# A nanobody against a Bacteroidaceae family 2 glycosyltransferase

The starting design is a 126-residue nanobody that lays its CDR3 loop along a strand of its target, a glycosyltransferase family 2 protein from Bacteroidaceae, and rests its framework against a helix. All structures are predictions, and every change in binding is computed from them rather than measured.

Target sequence: MNKKLVSIIMPVYQAEKFLCDTINSVLAQTYSNWELILVDDGSTDSSGEICDTYARKDNRIKVVHQLNAGQASARNSGMDLAKGDYIGFLDNDDFYYPDTVRILVIFLTILKIYT

Starting design: QVQLVESGGGLVQPGGSLRLSCAASGSTDAVEISGWYRQAPGKQRELVAHIRSDGTINYADSVKGRFTISRDNAKNTVYLQMNSLKPEDTAVYYCNELRDPDDDDYYGGRIYLNSWGQGTQVTVSS

Structure prediction before any mutation:
């Protein structure tokens, strides 16, 4: 049975203080069939370098660098690349619990069908 | 399961007009975003326009002033009016909807059901 793909879109702007923790929360997910799309919206701190470093370490992580145009623009850029059956948006200063994606996928694929 | 059915594509001369429709069925989940993407042969899929549940609209720069997106909630249908068509607009146009499941954001964020139509061909040639 093929697992559903979850595309997680993260707008990134001036986030060097929190970004590693946020990306690490995605890496720590118990559900493995995700892609993470980091959209660096013209950061001038080390955020863009952090994005690139993570993308080199895990091929599920993709990075787009763009001129600053705001969070909505960054989310649209992420949507252009997203291939998932499900779309999640994650702010660069937030985090997921380890089973967040797994629970939501189960709800959307199994429990929703029976309700 | 959401089904999205596009219609209205076709062959048109430069400067002409087409109106695309996308009718949705099979779900009562609230629509967060309805929109249109397009993909020309050998190119990456790109956003054309979308409309959010609060009425906020976004257009790609290449179509601003020529295309208009609208939604008829009673008919559960989103429209794309395409005026002043150019050969560069030739592509398969896909309807897309993100539907918010009836769930809270307890899990550190929202995850949306991402639904796509089968696509409708728009060809602009003289």
């Amino acid at each position: 049975m093929n697992k559903k793909l979850v595309s997680i879109i993260m707008p990134v702007y001036q986030a060097e203080k929190f970004l590693c923790d946020t990306i690490n929360s995605v890496l720590a997910q118990t559900y493995s069939n995700w892609e993470l799309i980091l959209v660096d919206d013209g950061s001038t701190d080390s955020s863009g370098e952090i994005c690139d470093t993570y993308a080199r370490k895990d091929n599920r992580i993709k990075v787009v660098h763009q001129l600053n145009a705001g969070q909505a623009s960054a989310r649209n850029s992420g949507m252009d690349l997203a291939k998932g059956d499900y779309i999640g948006f994650l702010d660069n200063d937030d985090f997921y619990y380890p089973d967040t994606v797994r629970i939501l996928v189960i709800f959307l694929t199994i429990l929703k069908i029976y309700t | 399961q959401v089904q999205l059915v596009e219609s209205g594509g076709g062959l048109v001369q430069p400067g002409g007009s087409l109106r695309l429709s996308c009718a949705a069925s099979g779900s009562t989940d609230a629509v967060e975003i309805s929109g249109w993407y397009r993909q020309a042969p050998g190119k990456q899929r790109e956003l054309v326009a979308h409309i959010r549940s609060d009425g906020t609209i976004n257009y790609a720069d290449s179509v601003k002033g020529r295309f208009t997106i609208s939604r008829d909630n009673a008919k559960n249908t989103v429209y794309l009016q395409m005026n002043s068509l150019k050969p560069e607009d030739t592509a398969v146009y896909y309807c897309n909807e993100l539907r918010d499941p009836d769930d809270d954001d307890y899990y550190g964020g929202r995850i949306y059901l991402n639904s796509w139509g089968q696509g409708t061909q728009v060809t602009v040639s003289s």

Numbering runs sequentially along each chain, with no antibody scheme, and mutations are always in the binder. Binder Y112 and N114 pair their backbones with target I87 and D85. Binder L98 covers target M79, I87 and F89, while binder P101 and Y107 meet the target helix carrying T100, L104 and L108. The baseline is the best design so far, initially this one.

## The CDR3 strand and its neighbors

The first mutant has Y to V at position 112 and L to R at position 113, where the original side chains touch target F89 and Y86, respectively. It is predicted to underperform the baseline by a wide margin. No reliable pose emerges, and either mutation could be responsible.

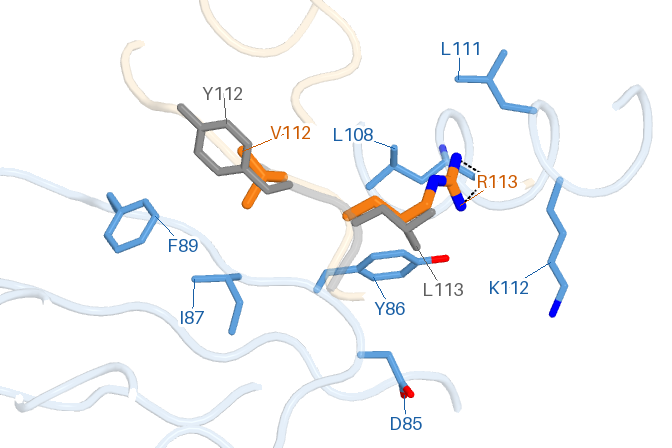
Y112V and L113R near target Y86, I87 and F89, with old side chains gray, new ones orange and target residues blue. Here and below, any dashes link polar atoms that lie close in one sampled model; the description keeps to bonds found in a majority of the models.

Next come G to H at position 109, which grazes target Y96, and I to F at position 111, which touches target Y86 and L104. In the model, the pair appears to improve binding greatly, and it enters the baseline. Binder H109 meets target Y96 and hydrogen-bonds to the F95 backbone, while binder F111 reaches target V6, I87, G88, Y96 and L104. The rings probably fill unused space, though their contributions cannot be separated.

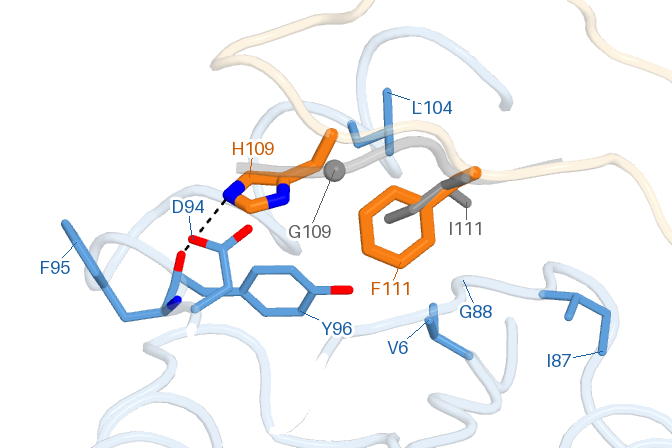
G109H and I111F among target V6, F95, Y96 and L104.

D to S at position 29 removes a salt bridge to target K112, and L to F at position 113 puts a ring beside target Y86. Compared with the baseline, the pair is predicted to reduce affinity sharply. The pose is too uncertain to show why.

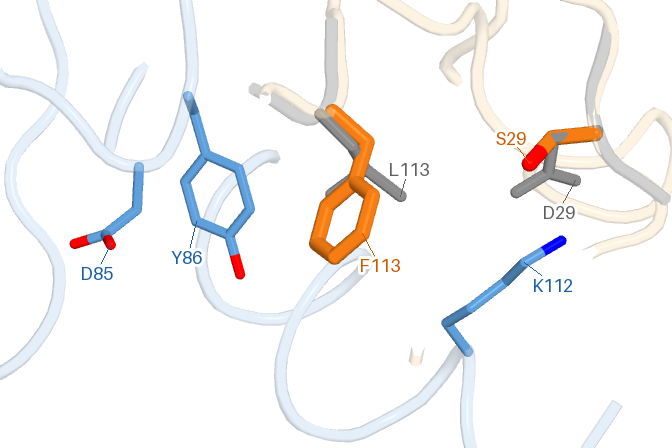
D29S and L113F overlaid on the baseline pose, near target Y86 and K112.

L to E at position 113 makes that same neighbor of target Y86 acidic. This binder is predicted to outperform the baseline and replaces it. Binder E113 still touches target Y86, while binder Y107 and F111 gain target D99 and T100, respectively. A partly exposed site may suit glutamate, but the contacts offer no clear explanation.

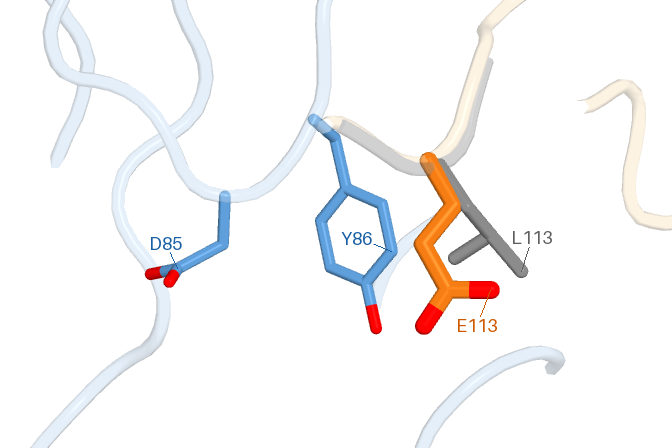
L113E beside target D85 and Y86.

L to Q at position 98 comes with Y to D at position 107. The leucine touches target M79 and I87; the tyrosine touches target Y97, T100 and I103 and hydrogen-bonds to D99. The pair appears to impair modelled binding severely. Binder Q98 keeps only target M79, and binder D107 only target Y97, suggesting that polar replacements cover these surfaces poorly.

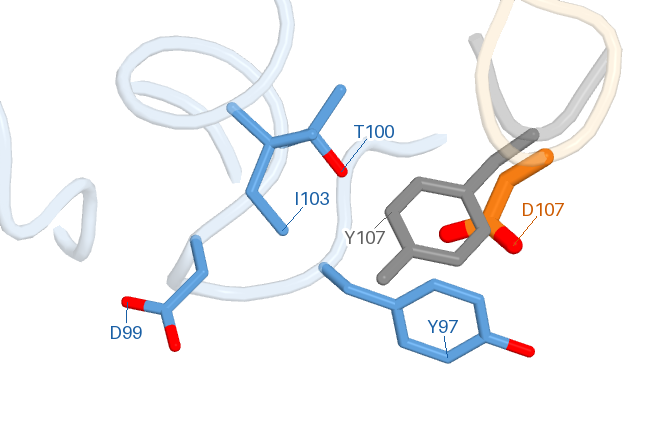
Y107D near target Y97, D99, T100 and I103.

F to P at position 111 removes the ring lying among target V6, G88, Y96, T100 and L104. Predicted affinity falls far below the baseline, with no dependable pose. Proline probably leaves the pocket unfilled and may distort the adjoining strand.

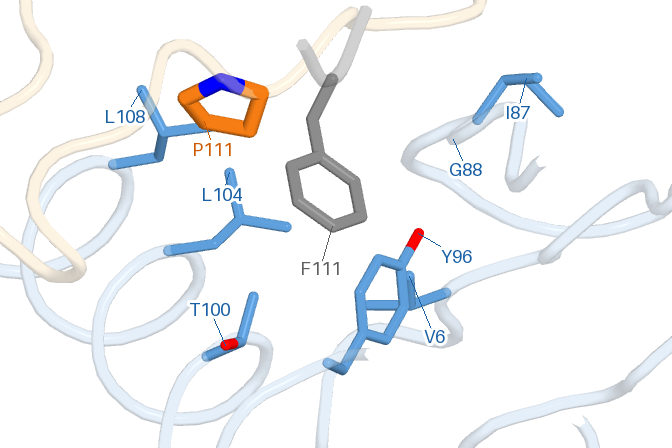
F111P overlaid on the baseline pose, among target V6, Y96 and L104.

N to R at position 114 replaces a residue that touches target D85 and I87 and hydrogen-bonds to the G84 backbone. The mutant is predicted to underperform the baseline. Arginine keeps the pairing with target D85 but bonds to A82 instead of G84, and binder H50 loses its bond to target N76. The site seems to suit a shorter side chain.

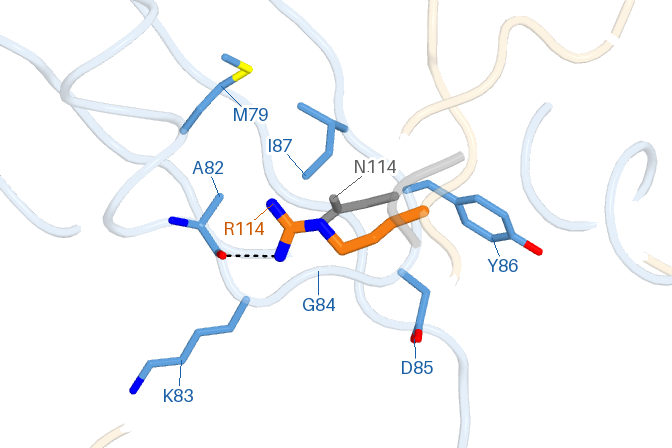
N114R near target A82, G84, D85 and I87.

D to T at position 29 removes the partner of target K112, while F to W at position 111 enlarges the ring beside target Y96 and L104. Together they appear to impair computed binding. Binder T29 finds no lasting contact, and W111 stays in the pocket, trading target T100 for I87. Hydrogen bonds from binder H50 and Y107 also disappear. Either the lost charge or the added bulk could matter.

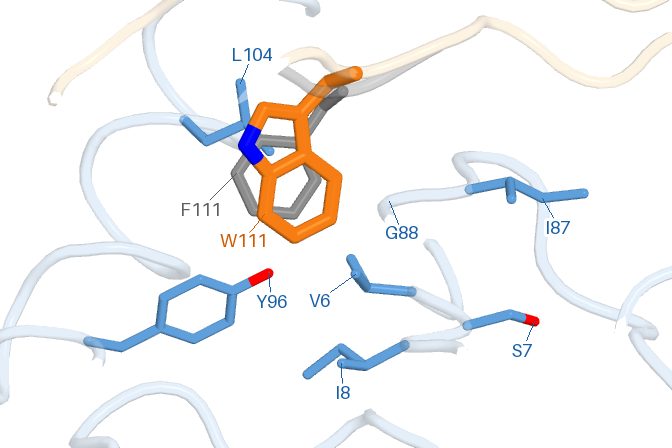
F111W among target V6, I87, Y96 and L104.

Y to L at position 112 changes the residue that pairs with target I87 and leans on F89. This is predicted to reduce affinity sharply against the baseline, and the model finds no convincing pose. Leucine offers the same backbone groups, so the tyrosine side chain probably helps hold the strand in place.

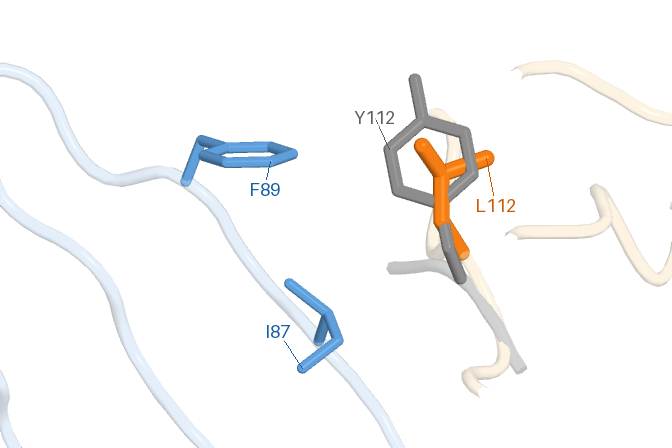
Y112L overlaid on the baseline pose, beside target I87 and F89.

F to H at position 111 alters the ring in the pocket lined by target V6, Y96 and L104. The mutant is predicted to fall far short of the baseline. It docks differently, with the histidine against target N24. A smaller, polar ring seems poorly suited to that largely hydrophobic pocket.

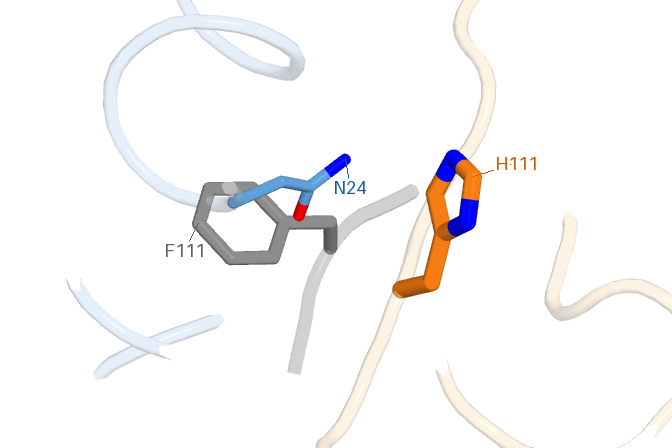
F111H near target N24, with the baseline binder overlaid on the mutant's pose.

## The helix face and the strand's flanks

The next mutant has D to F at both position 29, the partner of target K112, and position 102, which touches target F107. The pair appears to improve modelled binding and joins the baseline. Binder F29 trades the salt bridge for contact with target L111, and binder F102 spans target L104, F107 and L108. The framework gains contacts with target M79 and L81, though binder Y107 loses its bond to target D99. This nonpolar helix face plausibly prefers rings to carboxylates, but neither mutation is tested alone.

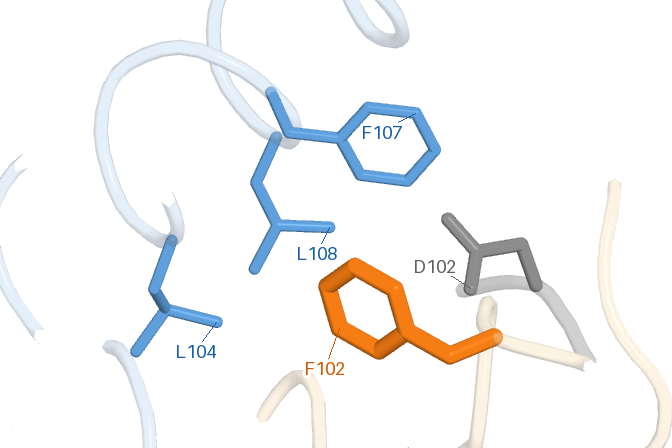
D102F beside target L104, F107 and L108.

L to M at position 98, over target M79, I87 and F89, accompanies Y to I at position 107, along target T100, I103 and L104. Predicted affinity drops far below the baseline. Methionine keeps the same partners, whereas isoleucine touches only target T100, without tyrosine's hydrogen bond. Losing the ring is a plausible cause, although framework contacts also rearrange.

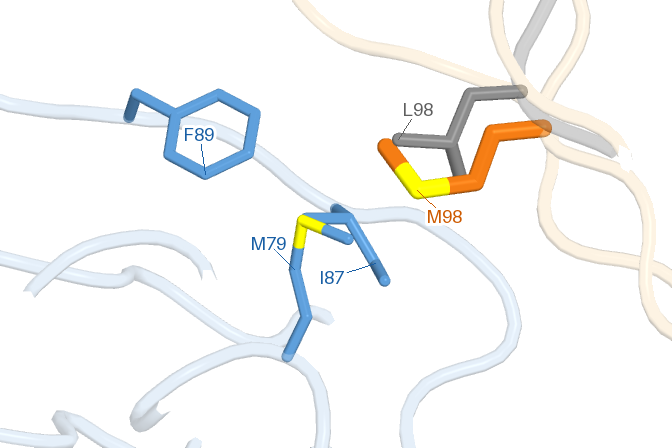
L98M beside target M79, I87 and F89.

F to I at position 102 alters the cover over target L104, F107 and L108, and E to K at position 113 reverses a charge skimming target D85, Y86 and K112. This binder is predicted to underperform the baseline badly. The isoleucine misses target L104, the lysine touches target Y86, and binder F29 leaves target L111. Reduced helix coverage and the charge reversal may both contribute.

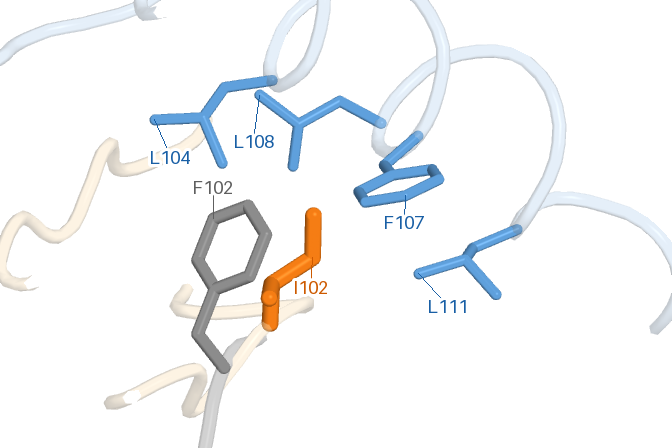
F102I near target L104, F107, L108 and L111.

P to W at position 101, against target L108, is paired with N to A at position 114, which contacts target G84, D85, Y86 and I87. They appear to impair computed binding severely. Tryptophan adds target K112, but alanine retains only the backbone pairing with target D85. The extra bulk may disturb the fit, or fail to repay the lost amide contacts.

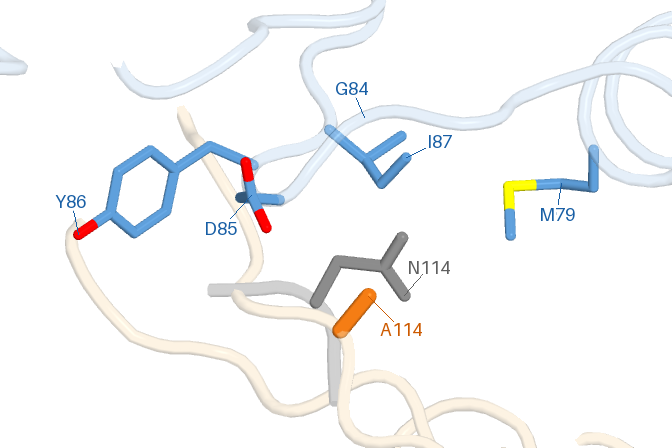
N114A near target G84, D85, Y86 and I87.

L to N at position 98, over target M79, I87 and F89, comes with R to I at position 110, which forms a salt bridge with target D94 and a backbone bond with F89. The pair is predicted to reduce affinity greatly. Asparagine only brushes target M79 and I87, and isoleucine keeps just the backbone bond. Both the hydrophobic cover and the salt bridge may be missed.

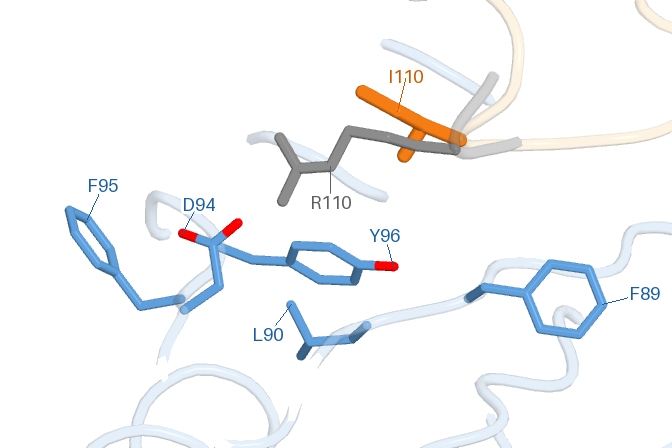
R110I near target F89 and D94.

P to L at position 101 changes a neighbor of target L108. The mutant is predicted to underperform the baseline. Leucine adds target Y86, but binder Y106 and Y107 lose their hydrogen bonds to target T100. Proline may be holding the loop in a useful shape.

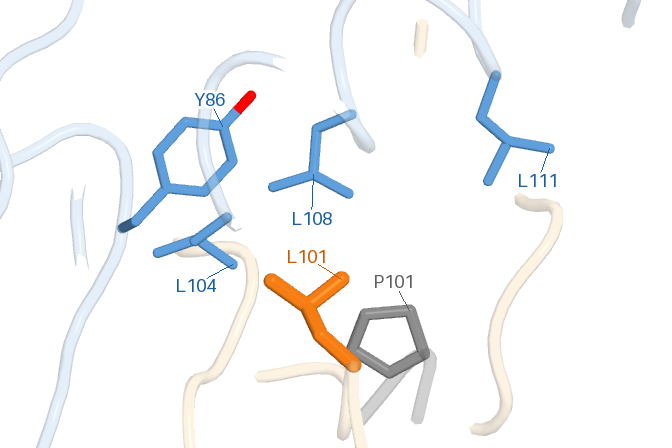
P101L near target Y86 and L108.

H to S at position 50 replaces a hydrogen-bond partner of target N76, and F to M at position 102 replaces the ring over target L104, F107 and L108. Together they appear to weaken modelled binding greatly. Serine makes no stable contact and methionine misses target L108, so lost reach at either site could be the cause.

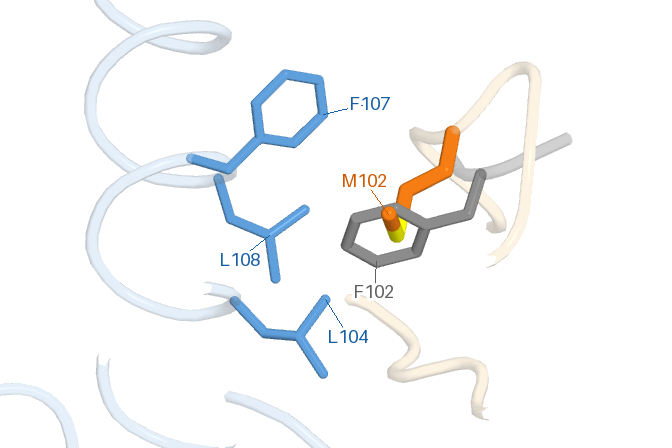
F102M beside target L104, F107 and L108.

F to V at position 29, against target L111, accompanies N to Q at position 114, along target G84 to I87. Compared with the baseline, the pair is predicted to reduce affinity sharply. Valine loses touch with the target, while glutamine keeps both hydrogen bonds but loses target Y86. The binder shifts and sheds framework contacts, perhaps because of the lost ring or the longer amide.

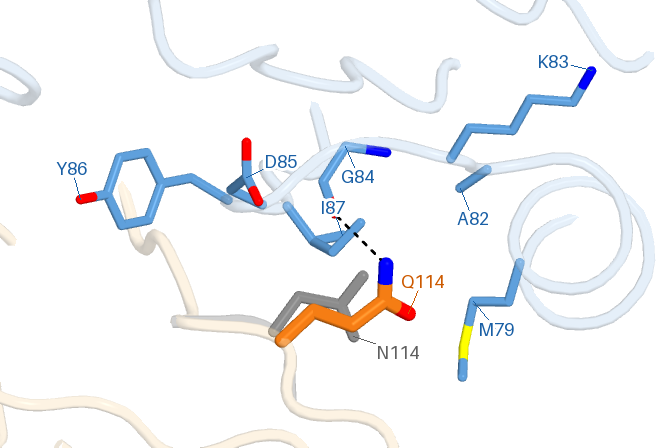
N114Q near target G84, D85, Y86 and I87.

## The whole interface

The best design carries D29F, D102F, G109H, I111F and L113E. It has a confidently modelled interface and is predicted to bind far better than the start.

Final design: QVQLVESGGGLVQPGGSLRLSCAASGSTFAVEISGWYRQAPGKQRELVAHIRSDGTINYADSVKGRFTISRDNAKNTVYLQMNSLKPEDTAVYYCNELRDPFDDDYYGHRFYENSWGQGTQVTVSS

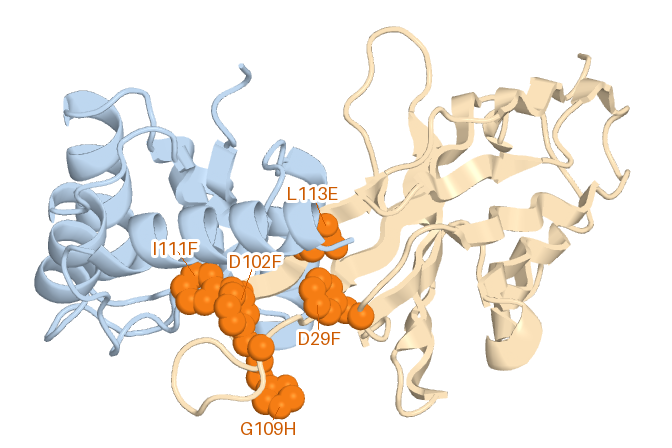
The final complex, with the target pale blue, the binder pale orange and side chains that differ from the start as orange spheres.

The predictions favor a CDR3 whose backbone pairs with target D85, I87 and F89, supported by well-fitting side chains. Single mutations give the clearest preferences: phenylalanine over proline or histidine at binder position 111, tyrosine over leucine at 112, glutamate over leucine at 113, asparagine over arginine at 114, and proline over leucine at 101.

Paired mutations suggest, less directly, aromatic residues at binder positions 29, 102 and 107 along the target's hydrophobic helix, leucine at 98, histidines at 50 and 109, and arginine at 110 facing target D94. The predictions disfavor shrinking the hydrophobic anchors or making them polar, and an added contact does not help when it comes at the expense of the surrounding fit.